# Fitting a helical minibinder to a DUF1492 protein

A lone cysteine sits beside a run of isoleucines, bordered by acidic side chains, on the target, a DUF1492 domain-containing protein from Megasphaera. Every structure and binding effect described here is computed, not measured.

Target sequence: MTATEYLESIRRLDVRLRMKEKERACVEQDICSIQAIDYSKDHVSGTHTADIADKITRLDDIIAEIEREWDELINRRAAARRLIRTMPDGIGQELLIAVYVRARDIHEVADDMHVSRSQFYRMRMAAIQEFAPYYHKLGQIGTP

Starting binder: DDDDEEEEEEEEFDKKWKAQPALSKLQKVLQKMLNKSPSQLTKEDRDEYRKAKSEFMASAEEAQ

Here is the predicted structure of the unmutated complex.
């Protein structure tokens, strides 16, 4: 696995988790919007119960998925932070932590650094190139 | 003898979906979770949800 693939896999997991959390919020809002008036006006209580149970079942599945992926993400972030911290201090190290460990919005990071999008992509590529020897040295020692 | 089969609806106006208190409790728990950012959702929040869900599902089954 290349250093690029390693870092991108962590950010990809973070993005997937954020999307699941947005889905969770949507389903929570659906359940919170259920009105008591519907029960008093509509006599089909069995249908309302089934509809609510379906939403709750979907929410429960989403929460369980988030719980599992959160533990994996925490572990991967901690490992990545440790590896990146073996680099010399500098802008490359800070950039990799912001993007791949803190998973900040790339445009927000570029704005904070006062650089254009194309400048940011070049800086990110340079930071990954600086990281690669440290990643391969430490990652290779742990595995045959 | 009247054939007042309308025994009415005896308490249609009084009829309360027995699961309504548990649904309201679940909605309050979910509203609390909705206001939390994704990173702020704790294990305790999940446990509260599971408890409120279980109480609702039991109450809804009993109301059947």
């Amino acid at each position: 696995m290349t250093a690029t693939e390693y870092l991108e896999s962590i950010r990809r997991l973070d993005v997937r988790l954020r999307m699941k959390e947005k889905e969770r919020a949507c389903v929570e809002q659906d359940i919170c919007s259920i009105q008591a008036i519907d029960y008093s006006k509509d006599h089909v209580s069995g249908t309302h119960t089934a509809d609510i149970a379906d939403k709750i079942t979907r929410l429960d599945d989403i929460i369980a998925e988030i719980e599992r992926e959160w533990d994996e993400l925490i572990n991967r972030r901690a490992a990545a932070r440790r590896l990146i911290r073996t680099m010399p201090d500098g802008i490359g190290q800070e950039l990799l932590i912001a993007v791949y460990v803190r998973a900040r919005d790339i445009h927000e990071v570029a704005d904070d650094m006062h650089v254009s999008r194309s400048q940011f992509y070049r800086m990110r590529m340079a930071a990954i190139q600086e990281f690669a020897p440290y990643y391969h040295k430490l990652g290779q020692i742990g595995t045959p | 003898d009247d054939d007042d089969e309308e025994e009415e609806e005896e308490e249609e106006f009084d009829k309360k979906w027995k699961a309504q208190p548990a649904l309201s409790k679940l909605q309050k728990v979910l509203q609390k979770m909705l206001n939390k950012s994704p990173s702020q959702l704790t294990k305790e929040d999940r446990d509260e949800y599971r408890k409120a869900k279980s109480e609702f599902m039991a109450s809804a089954e009993e109301a059947q």

The binder has 64 residues and meets the target with two helices and their connecting loop. Each mutant makes three substitutions in the running best, initially the starting binder.

## The two helices and their loop

Were the binder to carry tryptophan 17 to leucine, glutamine 27 to valine and arginine 46 to glutamine, how would it fare? Likely far worse than the starting design, with no reliable placement on the target.

Valine cannot reproduce the hydrogen bonds from binder Gln27 to the backbone of target Ile31 and Ile34. The other substitutions shrink side chains resting on target Tyr39 and Glu67. Any of these losses could contribute.

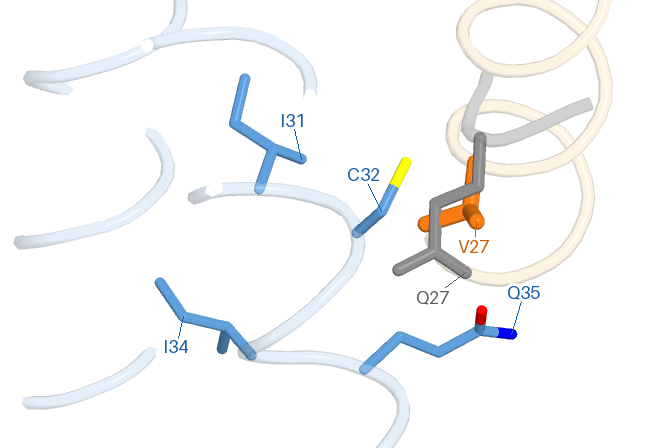
Glutamine 27 to valine, old side chain gray and new orange, with target Ile31, Cys32 and Ile34 in blue. The close-ups each come from a single predicted structure, whose polar contacts are dashed; the text counts only contacts that most of the models share.

How do leucine 34 to histidine, proline 38 to tyrosine and tyrosine 49 to leucine change predicted affinity? They probably leave it about unchanged, so the starting design stays.

In a shifted pose, binder Tyr38 lies against target Arg24, Ile63 and Ile66 and hydrogen-bonds to Glu67. However, binder His34 has no steady partner, and Leu49 only grazes target Ile63. Gains and losses may cancel.

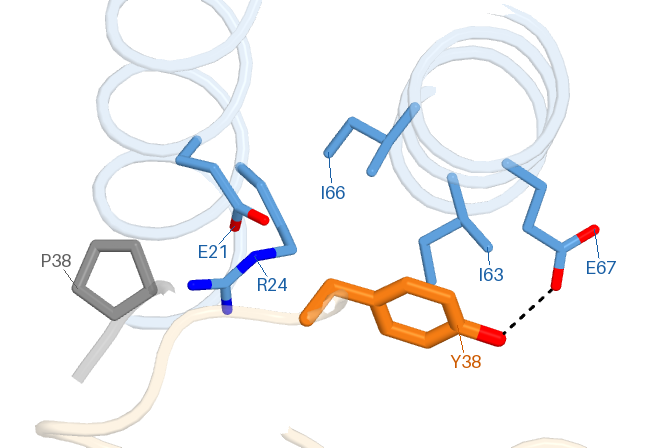
Proline 38 to tyrosine, with target Arg24, Ile63, Ile66 and Glu67.

Should one worry that methionine 33 to phenylalanine, tyrosine 49 to phenylalanine and lysine 53 to leucine might wreck binding? Yes, it is predicted to worsen greatly.

No dependable complex emerges. Binder Tyr49 and Lys53 both meet target Asp60, the lysine through a salt bridge. Removing the hydroxyl and the charge may leave that acid poorly partnered, though added bulk at position 33 could also matter.

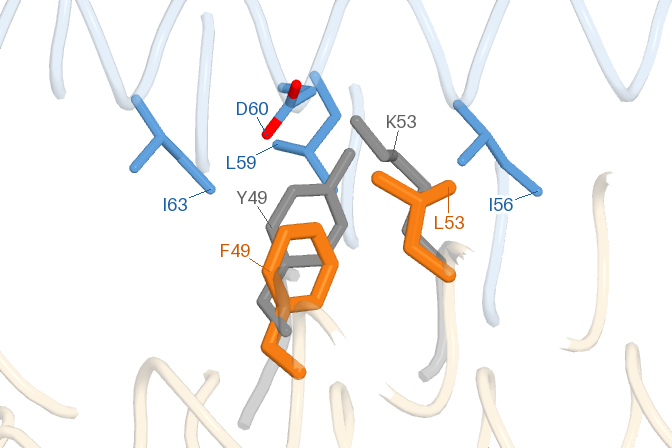
Tyrosine 49 to phenylalanine and lysine 53 to leucine, with target Ile56, Leu59, Asp60 and Ile63.

For phenylalanine 13 to leucine, leucine 34 to asparagine and serine 37 to lysine, which way does binding move? Upward: predicted binding improves, and this mutant becomes the running best.

Where binder Leu34 rested against target Ala25 and Gln29, asparagine hydrogen-bonds to target Glu28 and the Ala25 backbone. A small amide plausibly suits this polar patch. Binder positions 13 and 37 make no steady contact before or after, but their contributions cannot be excluded.

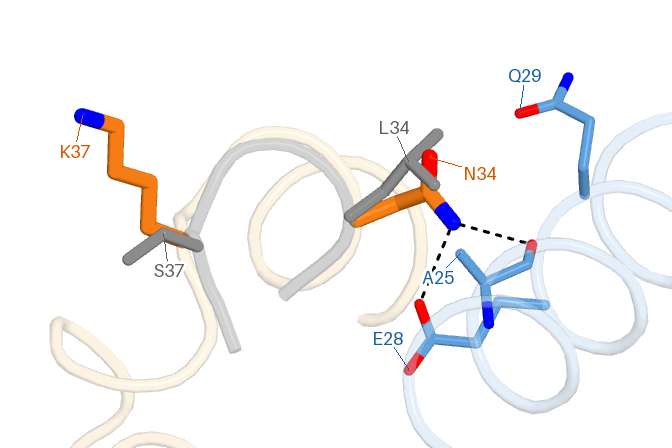
Leucine 34 to asparagine and serine 37 to lysine, with target Ala25, Glu28 and Gln29.

## The isoleucine face and its polar rim

Is weaker binding to be expected from glutamine 20 to asparagine, glutamine 31 to arginine and phenylalanine 56 to tyrosine? Yes, weaker binding is predicted.

The contacts explain little. Binder position 20 remains unengaged, 31 still meets target Cys32, and 56 still covers target Ile52 and Ile56. Elsewhere, binder Trp17 leaves target Ile52.

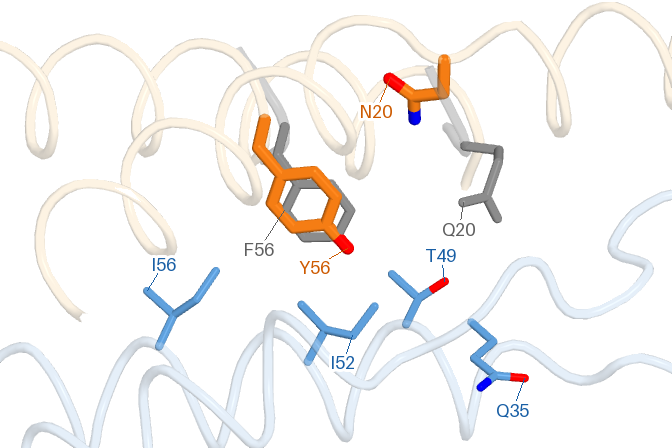
Phenylalanine 56 to tyrosine and glutamine 20 to asparagine, with target Gln35, Ile52 and Ile56.

Is binding lost with glutamine 27 to glutamate, arginine 46 to valine and phenylalanine 56 to methionine? Yes, predicted binding declines steeply, leaving no trustworthy pose.

Unlike binder Gln27, glutamate cannot donate a hydrogen bond to the target backbone. Valine forfeits the salt bridge to target Glu67, and methionine replaces a rigid ring over target Ile52 and Ile56. Each is a plausible cost.

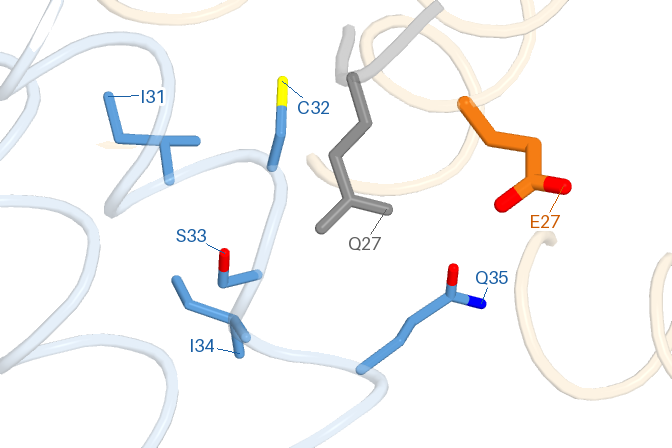
Glutamine 27 to glutamate, with target Ile31, Cys32 and Ile34.

How would a binder carrying leucine 30 to alanine, asparagine 34 to glutamine and alanine 60 to glycine fare? Likely far worse than the running best.

With its placement uncertain, only the old contacts offer clues. Alanine probably leaves a gap where binder Leu30 touches target Ile31 and Leu59. The longer amide may misalign the hydrogen bonds at position 34, and glycine tends to loosen helices.

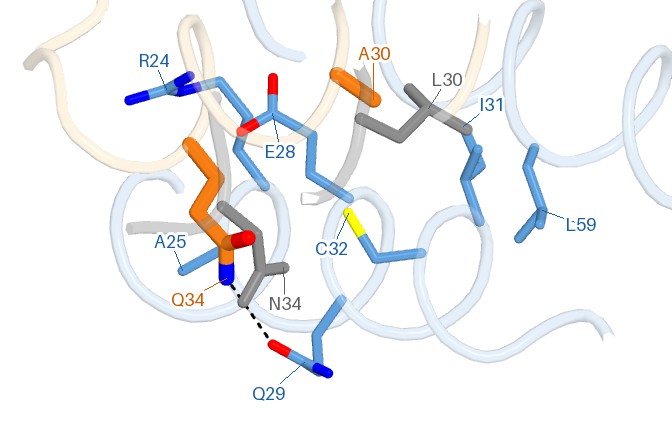
Asparagine 34 to glutamine and leucine 30 to alanine, with target Ala25, Glu28, Ile31 and Leu59.

What do tyrosine 49 to aspartate, lysine 53 to tyrosine and phenylalanine 56 to proline do to affinity? They are predicted to lower it sharply, and no convincing complex forms.

Target Asp60 loses its hydrogen bond from binder Tyr49 and its salt bridge with binder Lys53, and would face another acid. Proline removes aromatic packing and may also distort the second helix.

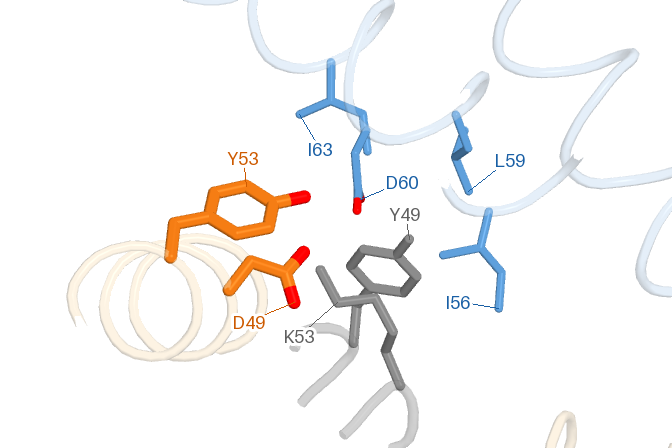
Lysine 53 to tyrosine and tyrosine 49 to aspartate, with target Ile56, Leu59 and Asp60.

Are asparagine 34 to histidine, leucine 41 to phenylalanine and tyrosine 49 to serine cause for worry? Yes, binding is predicted to worsen.

The pose shifts. Binder His34 keeps a hydrogen bond to target Glu28 but loses the one to the backbone, while serine gives up tyrosine's hold on target Leu59 and Asp60. New packing of binder Phe41 against target Ile63 apparently fails to compensate.

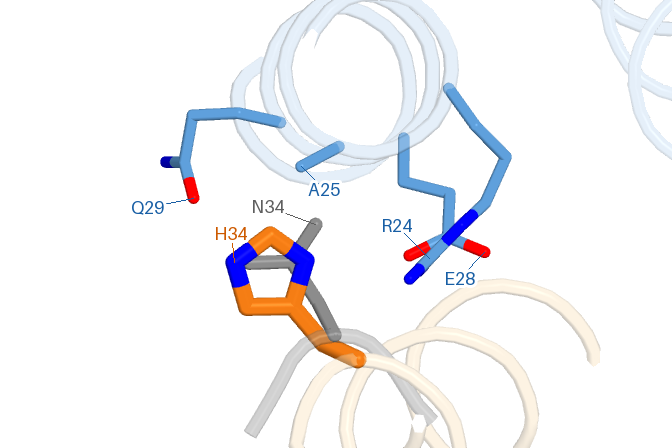
Asparagine 34 to histidine, with target Arg24, Ala25, Glu28 and Gln29.

In which direction do leucine 26 to phenylalanine, asparagine 34 to aspartate and alanine 60 to valine send binding? Downward: modelled binding deteriorates greatly.

Binder Asp34 gains a salt bridge with target Arg24 but puts negative charge near target Glu28, formerly a hydrogen-bond partner. Binder Phe26 retains target Ile56, and valine reaches target Thr49 and Ile52, yet the pose moves and binder Trp17 and Leu23 leave that same Ile52. Repulsion and disturbed packing may both count.

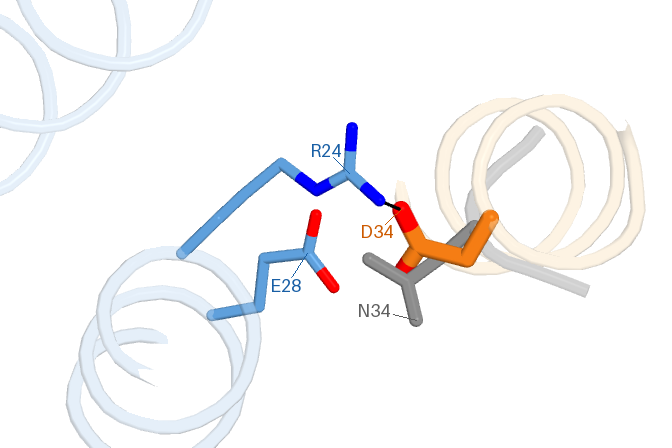
Asparagine 34 to aspartate, with target Arg24 and Glu28.

## The two ends of the interface

Are glutamate 12 to arginine, proline 38 to tyrosine and serine 39 to histidine expected to weaken binding? No, better binding is predicted, and this mutant becomes the running best.

Binder Pro38 touched only target Glu21. In the shifted pose, tyrosine hydrogen-bonds to that residue through its backbone and spreads across target Arg24, Ile63 and Glu67. Binder His39 gains target Trp70, while binder Arg12 only brushes target His43.

Unlike the earlier Tyr38 mutant, this binder has Asn34 and Tyr49, which may let the broader loop contact pay off. No substitution is tested alone.

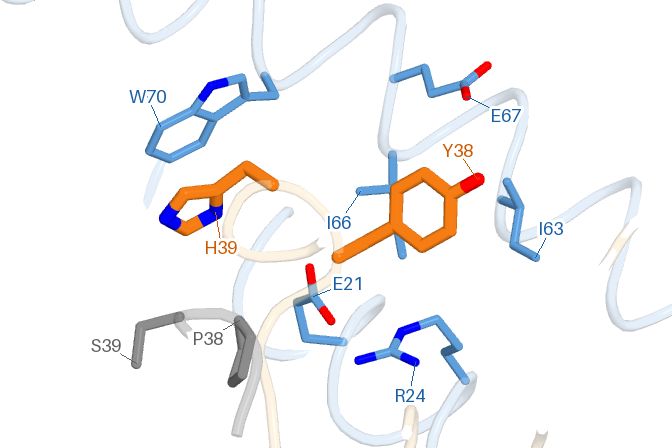
Proline 38 to tyrosine and serine 39 to histidine, with target Glu21, Arg24, Glu67 and Trp70.

Is binding lost with glutamate 10 to glutamine, lysine 16 to isoleucine and glutamine 20 to asparagine? No, it is predicted to be preserved, and the running best stays.

Binder position 16 trades target Tyr39 and a salt bridge with Asp42 for target Ser40. Position 20 leaves target Ala36, and position 10 remains unengaged. That salt bridge appears dispensable.

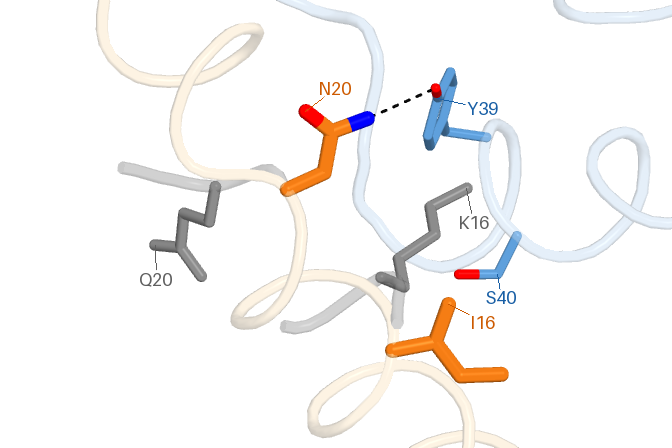
Lysine 16 to isoleucine and glutamine 20 to asparagine, with target Tyr39 and Ser40.

Were lysine 16 to isoleucine and glutamine 20 to asparagine joined instead by phenylalanine 56 to tyrosine, how would the binder fare? Likely on par with the running best, which is retained.

Isoleucine now meets target Ala36 and Ile37, asparagine meets target Tyr39, and tyrosine preserves the packing against target Ile52 and Ile56. Binder Asn20 and Tyr56 seem tolerated here, so their earlier setback may reflect the accompanying Arg31 or the different background.

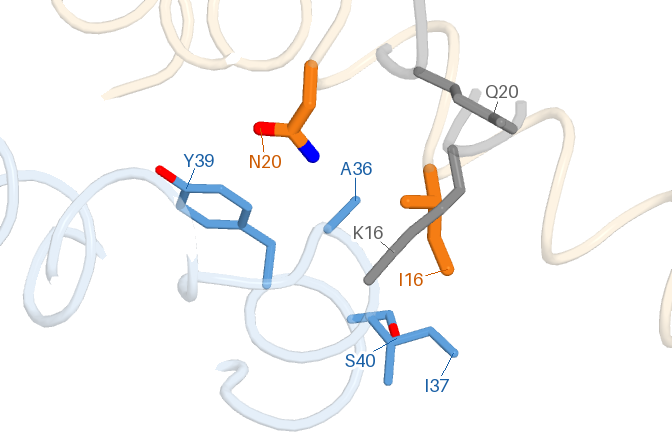
Lysine 16 to isoleucine and glutamine 20 to asparagine, with target Ala36, Ile37 and Tyr39.

How do lysine 16 to isoleucine, tryptophan 17 to glutamate and glutamine 20 to asparagine affect computed affinity? They probably leave it about the same, and none is carried forward.

Isoleucine settles against target Gln35 and Ala36, while glutamate finds no steady partner. Binder Trp17 by now touches only target Tyr39, having initially also reached Thr49 and Ile52, which may explain why so large a ring can go.

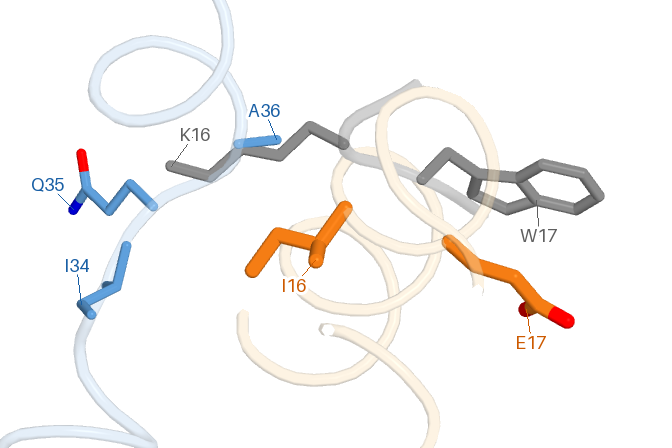
Lysine 16 to isoleucine and tryptophan 17 to glutamate, with target Ile34, Gln35 and Ala36.

## The middle of the interface

Which way does binding go with leucine 23 to tyrosine, lysine 37 to methionine and tyrosine 49 to isoleucine? Downward: computed binding deteriorates severely.

Binder Tyr23 keeps target Ile52 and adds hydrogen bonds to the target backbone, and methionine still touches target Glu21. But binder Ile49 abandons target Leu59, Asp60 and Ile63, and binder Gln31 leaves target Cys32. These losses seem to outweigh the new bonds.

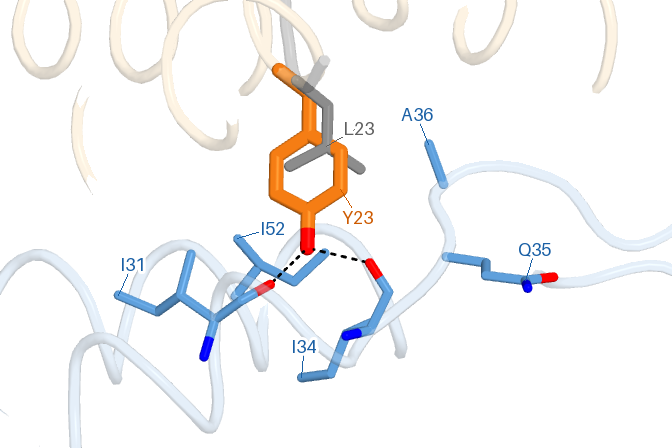
Leucine 23 to tyrosine, with target Ile31, Ile34 and Ile52.

Is poorer binding to be expected from leucine 13 to arginine, leucine 30 to lysine and phenylalanine 56 to tryptophan? Yes, much weaker binding is predicted, without a reliable pose.

Binder Leu30 lies against target Glu28 and Ile31, where burying lysine's charge may cost more than the nearby acid repays. Tryptophan could crowd target Ile52 and Ile56, and arginine alters a contact with target Tyr39.

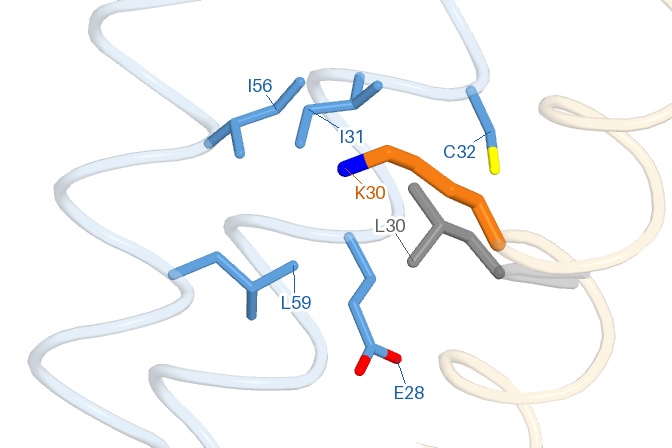
Leucine 30 to lysine, with target Glu28, Ile31 and Leu59.

## The whole interface

The best design combines phenylalanine 13 to leucine, leucine 34 to asparagine and serine 37 to lysine with glutamate 12 to arginine, proline 38 to tyrosine and serine 39 to histidine. It is predicted to bind far better than the start, with a confidently modelled interface.

Final binder: DDDDEEEEEEERLDKKWKAQPALSKLQKVLQKMNNKKYHQLTKEDRDEYRKAKSEFMASAEEAQ

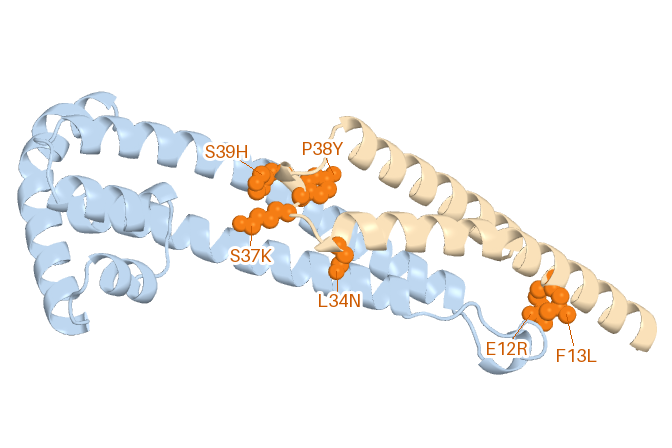
The final complex, target pale blue and binder pale orange, with substituted side chains as orange spheres.

The predictions favor a nonpolar center, with binder Leu23, Leu26, Leu30 and a phenylalanine or possibly tyrosine at 56 covering target Ile31, Ile52 and Ile56. Around it, they favor neutral amides, Gln27 and Asn34, bonded to the target backbone; Tyr49 and Lys53 facing target Asp60; and Arg46 facing target Glu67. In the binder's loop, rings at 38 and 39 extend coverage to target Ile63 and Trp70, while positions 16, 17 and 20 appear forgiving in the final background.

Because substitutions come in groups, these preferences are inferences. The predictions disfavor shrinking or charging binder Leu30, placing acids near target Glu28 or Asp60, putting proline within a helix, and removing the partners of target Asp60.